Client: The target is flavodoxin, a small electron-transfer protein. Its site combines a helical surface with neighbouring loops.

Target sequence: MTRRILTCTTAAPPHHRTTAPPHHASMKTLLIVYHTMTGGTRQMAEAAAAAARTQEGVAVVLKRAAEAGPDDVLAADGYLFATPENLAAIAGMMKDFFDRCYYPALDRINGRPYATMICAGSDGQNALRQVERIATGWRLNPVAPGLIVCTHAQTPERILAPKQIEADDLARCAALGEGLAAGLALGVF

Starting 67-residue minibinder: SESERALLNIQFVLNHQPKTREEFEDLTEKLLKKVGLDPEAFREVIEEVASKVYDDGNAEDFFRRRQ

Predicted starting complex, target first:
Amino acid sequence: MTRRILTCTTAAPPHHRTTAPPHHASMKTLLIVYHTMTGGTRQMAEAAAAAARTQEGVAVVLKRAAEAGPDDVLAADGYLFATPENLAAIAGMMKDFFDRCYYPALDRINGRPYATMICAGSDGQNALRQVERIATGWRLNPVAPGLIVCTHAQTPERILAPKQIEADDLARCAALGEGLAAGLALGVF
Amino acid sequence: SESERALLNIQFVLNHQPKTREEFEDLTEKLLKKVGLDPEAFREVIEEVASKVYDDGNAEDFFRRRQ
Repeated sequence: MTRRILTCTTAAPPHHRTTAPPHHASMKTLLIVYHTMTGGTRQMAEAAAAAARTQEGVAVVLKRAAEAGPDDVLAADGYLFATPENLAAIAGMMKDFFDRCYYPALDRINGRPYATMICAGSDGQNALRQVERIATGWRLNPVAPGLIVCTHAQTPERILAPKQIEADDLARCAALGEGLAAGLALGVF
Repeated sequence: SESERALLNIQFVLNHQPKTREEFEDLTEKLLKKVGLDPEAFREVIEEVASKVYDDGNAEDFFRRRQ
């Protein structure tokens, strides 16, 4: 992302800029937004956030979709969206987040990197497609293939039961968060 | 596994679409080190990917086909 040097363009006379402000030029922000019904997507988002937080040079903001808003989107340098696939679509609360943030962010976040994680029973492709289509409308840059974790819940009682995501799948979520954070910190994106 | 992490991070670099083999290899080394992986342990994979993408001047065609 472009370096903003708060340089000599203020109305004030030129004098050496204070270095006291937070060092925004060397600190990137990764916003991880998730929704969950039965805990699966929370586990995935938390694994990604924990791994991302091991990376110096990036601040990680982890929020539920209901609690994230336009200011969070505008402040971040990159995004990780995590949602269950419910009824062949993204969760309604994730769609609500996208709806609330679209116009405030329009043309202000172009080119910022994103990735997607989906928690699904047996498919997840349509939810992934929906996020990717929305992100394209936001003019974001996809930097990884979407990660779909299938729980293989196919009966009503298994679909409604609390989920336990397998360790190998959590490791894949962690790797995605880690690499996204590292890439932001190094300026690869 | 470490191999899966390495491949994912190589994918991050490829999605940046580095113009030259040298840029690809530099970014890959930096990213792998940053995430705590040893680039030498993955040298053969890095070289194989670099050859497939950049050998014989095929990078533009490779990136076009992935789009």

How do they meet?

Consultant: The structures and every effect on binding here come from computation, not experiment. On the binder's first helix, Glu4 and Arg5 form salt bridges with target Arg172 and Glu178, while Leu8, Gln11, Phe12, Asn15 and His16 line a largely nonpolar surface. Its second helix contributes Leu31, Lys34 and Val35.

Client: The first round puts tyrosine in place of Arg5, asparagine in place of Phe12 and methionine in place of Asn15. What happens?

Consultant: The variant is predicted to bind far worse, so the start remains the working design. No reliable pose emerges. Losing Arg5's salt bridge and putting a polar amide where Phe12 meets target Leu180 and Phe189 could both hurt, but the three replacements cannot be judged separately.

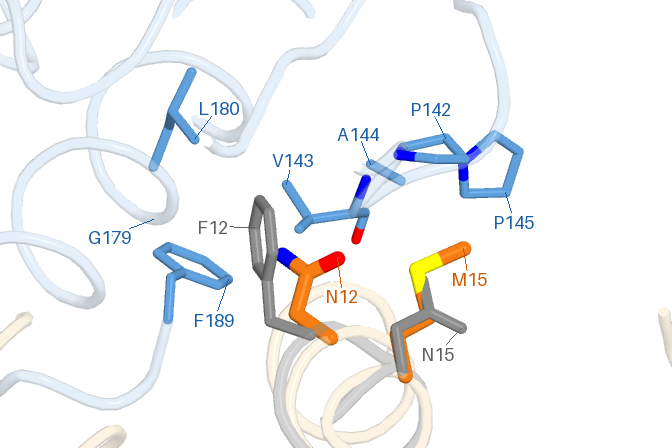
Asparagine replacing Phe12 and methionine replacing Asn15, overlaid on the earlier pose near target Val143 and Phe189, with old side chains gray, new ones orange and target residues blue. Each close-up shows one of several predicted models, with close polar atoms joined by dashes; the text counts only contacts that most of the models share.

Client: What about methionine in place of Phe12?

Consultant: It is predicted to bind better and becomes the working design. Methionine keeps the ring's contacts with target Ala144, Gly179, Leu180 and Phe189, trading Val143 for Leu176. A flexible nonpolar chain may fit this patch more comfortably than a rigid ring.

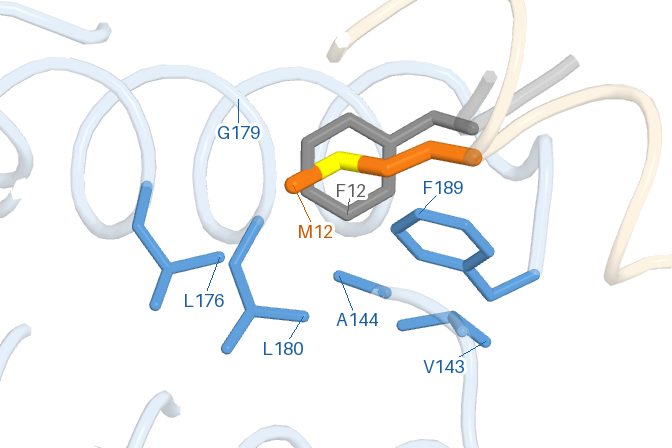
Methionine in place of Phe12, among target Ala144, Leu176, Leu180 and Phe189.

Client: Next come methionine in place of Leu8, leucine in place of Gln11 and tyrosine in place of Val35.

Consultant: Together they are predicted to bind far worse and are dropped. Beforehand, Leu8 rests against target Ala175 and Leu176, Gln11 against Pro145, and Val35 against Glu178. The variant cannot be placed with confidence, so crowding by the bulky tyrosine is only one possible cause.

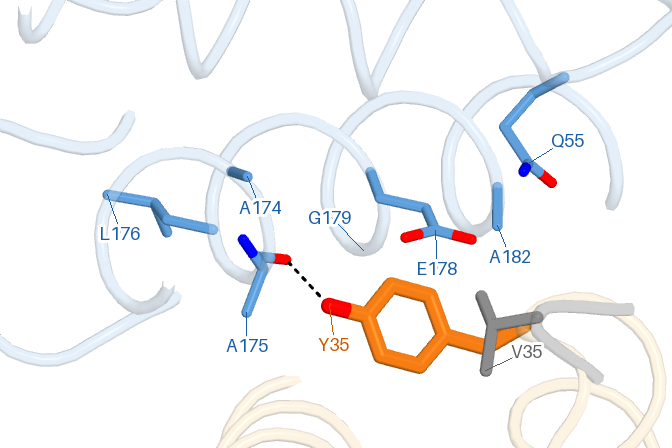
Tyrosine in place of Val35, near target Glu178, Gly179 and Ala182.

Client: And arginine in place of Lys30, on the second helix?

Consultant: Predicted binding is about the same, and lysine stays. Either positive side chain only grazes target Leu186, which probably leaves little to gain or lose.

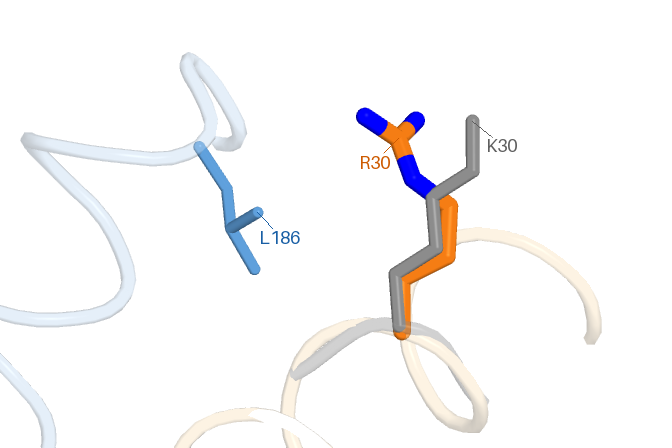
Arginine in place of Lys30, beside target Leu186.

Client: How about alanine in place of Ser3, glutamate in place of Gln17 and isoleucine in place of Val35?

Consultant: This is predicted to bind about as well, and none is kept. Binder positions 3, in the first helix, and 17, in the following loop, make no lasting target contact before or after. Isoleucine, branched like valine, leans on the same target Glu178.

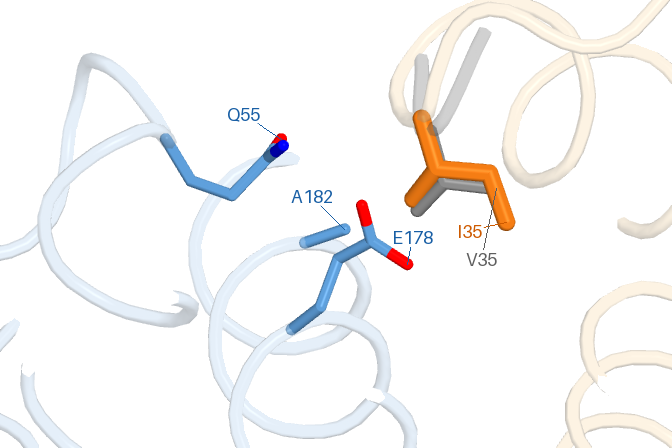
Isoleucine in place of Val35, with target Gln55, Glu178 and Ala182.

Client: What does lysine in place of Gln11 do?

Consultant: It leaves predicted binding essentially unchanged, so glutamine remains. Both lie against target Pro145, suggesting that the side chain's carbon stem supplies this contact.

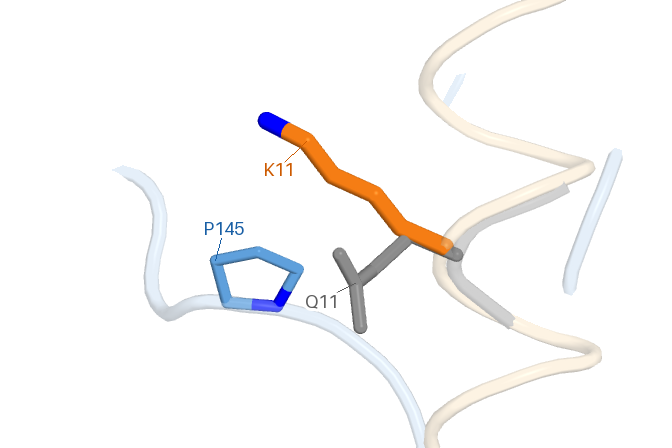
Lysine in place of Gln11, beside target Pro145.

Client: And methionine in place of Val35?

Consultant: That design is predicted to bind far worse, and valine stays. Methionine reaches beyond target Glu178 to Gly179 and Ala182, while binder Met12 loses touch with target Leu180. The longer chain may wedge against the target helix and disturb nearby packing, so touching more residues need not help.

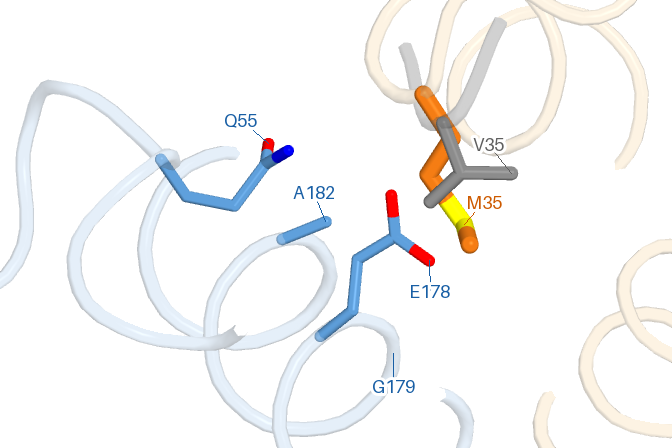
Methionine in place of Val35, near target Glu178, Gly179 and Ala182.

Client: The next round has glutamine in place of His16, glutamate in place of Gln17 and alanine in place of Ser51.

Consultant: The combination is predicted to bind better, and all three enter the working design. His16 hydrogen-bonds to the backbone of target Val188; glutamine bonds to target Asn141 instead, still touching Val188 and Phe189. Binder Met12 gives up target Leu176. Position 17 and the third helix's position 51 have no steady target contact, so the flexible amide at 16 is a plausible explanation, though it is not tested alone.

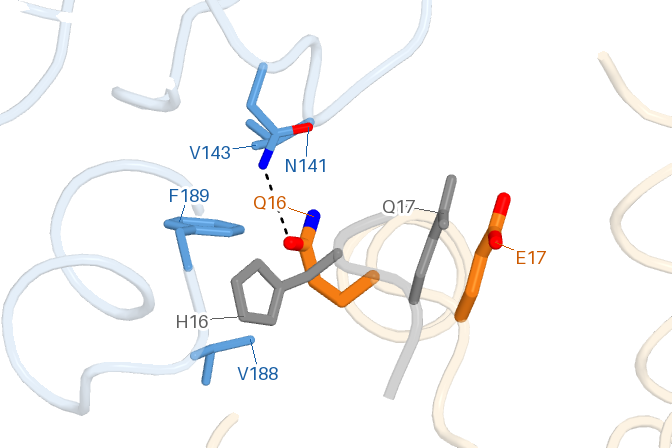
Glutamine replacing His16 and glutamate replacing Gln17, with target Asn141, Val188 and Phe189.

Client: What follows from histidine in place of Arg5, leucine in place of Lys34 and tyrosine in place of Val35?

Consultant: The result is predicted to bind far worse and is set aside. It has no dependable pose. Leucine cannot reproduce Lys34's side-chain hydrogen bonds to target Gln55 and the Glu56 backbone, mostly neutral histidine is a poor salt-bridge partner for target Glu178, and tyrosine may crowd the interface. Any could contribute.

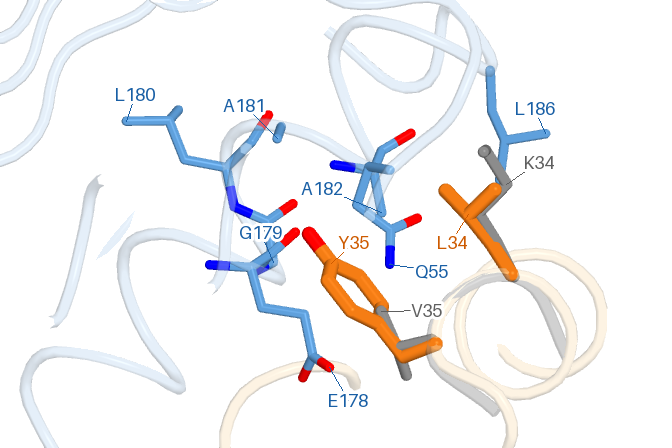
Leucine replacing Lys34 and tyrosine replacing Val35, overlaid on the earlier pose near target Gln55, Glu178 and Leu186.

Client: And isoleucine in place of Val35 by itself?

Consultant: Predicted binding hardly moves, so valine is retained. The contact with target Glu178 persists, while binder Lys34 loses its hydrogen bond to target Gln55, apparently at little cost.

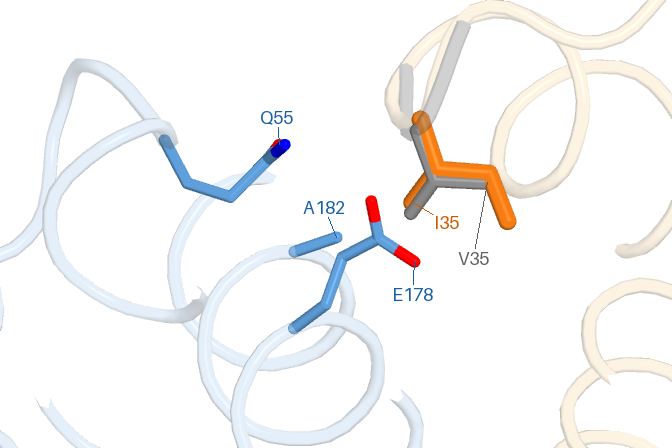
Isoleucine in place of Val35, near target Gln55, Glu178 and Ala182.

Client: Now take phenylalanine in place of both Lys30 and Leu31, with alanine in place of Lys34.

Consultant: This version is predicted to bind worse and is not kept. The binder sits differently. Position 31 leaves target Ala182 and Leu186 for Ala144, Leu176, Gly179 and Phe189, largely the patch that binder Met12 otherwise covers. Phe30 meets target Glu178, Gly179 and Ala182, while Ala34 touches target Ala175 and Leu176 and makes a backbone hydrogen bond to Arg172. The added rings may encourage a competing, less favorable arrangement.

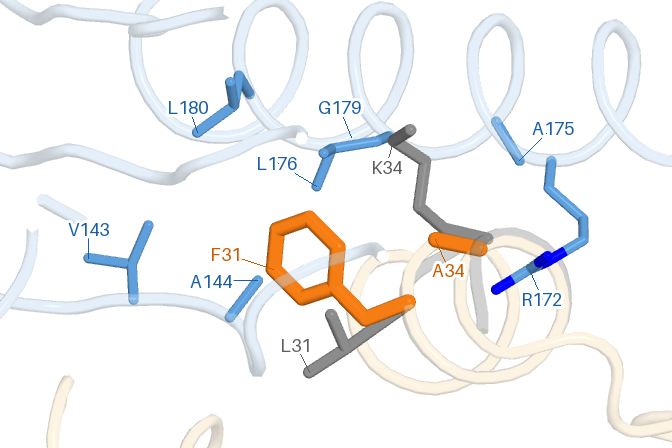
Phenylalanine replacing Leu31 and alanine replacing Lys34, with the old binder overlaid on the new pose near target Ala144, Arg172 and Leu176.

Client: What about glycine in place of Arg5, phenylalanine in place of Leu27 and tyrosine in place of Lys34?

Consultant: They give a design predicted to bind far worse, and are discarded. Glycine removes the salt bridge to target Glu178 and may loosen the first helix. Tyrosine keeps the bond to target Glu56's backbone and adds contact with Ala185, but merely rests against Gln55. On the second helix, Phe27 settles onto target Val188, which leucine only brushes, and binder Met12 regains target Leu176. The extra packing seemingly cannot offset the losses.

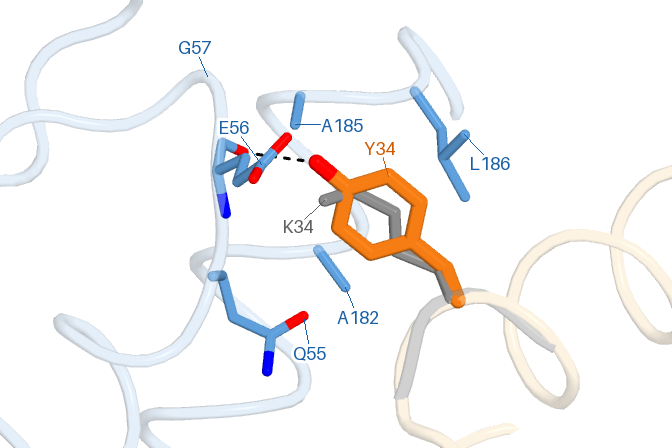
Tyrosine in place of Lys34, among target Gln55, Glu56, Ala185 and Leu186.

Client: Then phenylalanine in place of Met12, histidine in place of Gln16 and threonine in place of Val35?

Consultant: With these, the binder is predicted to bind far worse, so the working design stands. Positions 12 and 16 recover their starting residues and contacts, undoing replacements from two favorable rounds. Threonine still meets target Glu178 but swaps a methyl for a hydroxyl, which may be costly to bury. The share of each is unknown.

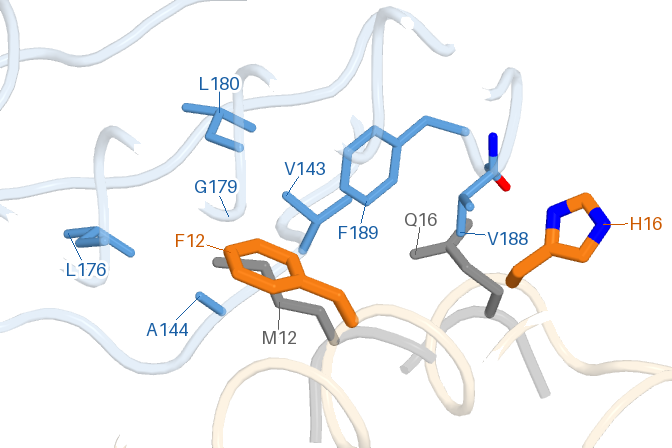
Phenylalanine replacing Met12 and histidine replacing Gln16, near target Val143, Leu180, Val188 and Phe189.

Client: How do glutamate in place of Gln11, methionine in place of Asn15 and arginine in place of Gln67 fare?

Consultant: This variant is predicted to bind better and becomes the working design. Asn15's hydrogen bond to the backbone of target Val143 gives way to methionine lying along Pro142, Val143, Ala144 and Pro145. Glu11 keeps the contact with target Pro145, terminal Arg67 finds no steady partner, and binder Leu31 loses target Leu186. Covering that nonpolar loop may outweigh the lost bond, though methionine's effect is not isolated. Its presence in the first round suggests that a poor combination can hide an acceptable replacement.

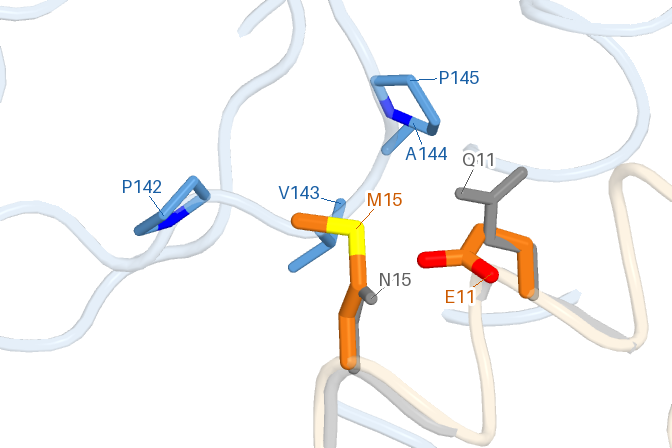
Methionine replacing Asn15 and glutamate replacing Gln11, along target Pro142, Val143, Ala144 and Pro145.

Client: And serine in place of Lys34?

Consultant: It is predicted to bind much the same, and lysine stays. Serine gives up target Glu56, Ala182 and Leu186 but hydrogen-bonds to Gln55 through both its backbone and its side chain, which may compensate.

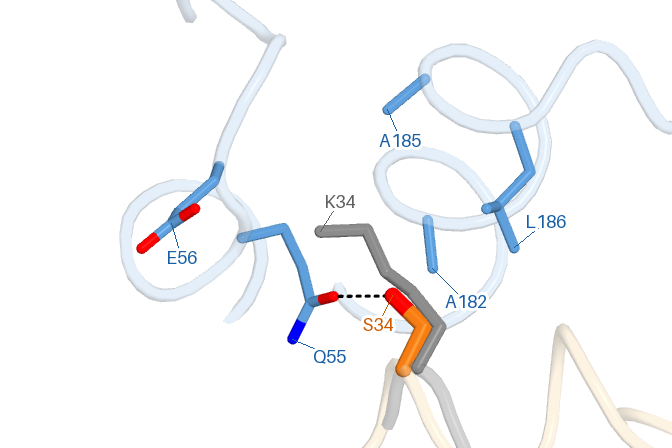
Serine in place of Lys34, near target Gln55, Glu56, Ala182 and Leu186.

Client: Which design comes out best overall?

Consultant: The one carrying Glu11, Met12, Met15, Gln16, Glu17, Ala51 and Arg67. It is predicted to bind far better than the start, with a confidently modelled interface.

Its sequence: SESERALLNIEMVLMQEPKTREEFEDLTEKLLKKVGLDPEAFREVIEEVAAKVYDDGNAEDFFRRRR

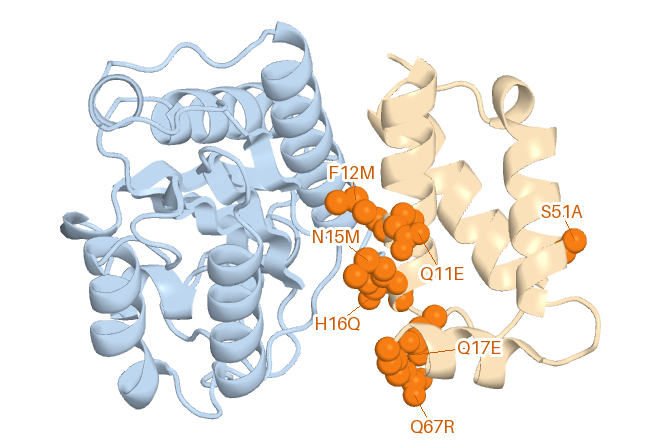
The whole final complex, with the target pale blue, the binder pale orange and side chains that differ from the start as orange spheres.

Client: So what does this target want from a binder?

Consultant: The predictions favor a flexible nonpolar centre: methionine at binder position 12 against target Leu180 and Phe189, and probably methionine at 15 along the loop from Pro142 to Pro145. Binder Leu8 and Leu31 cover the target helix. Around these, the favored design has polar partners: Glu4 for target Arg172, Arg5 for Glu178, Gln16 for Asn141, and lysine or serine at 34 for Gln55. Position 11 appears to tolerate either charge, whereas 35 does best with valine or isoleucine.

The clearest thing to avoid is methionine at 35. On the weaker evidence of combined replacements, the predictions also discourage tyrosine or threonine there, asparagine at 12, paired aromatic rings at 30 and 31, and giving up Arg5.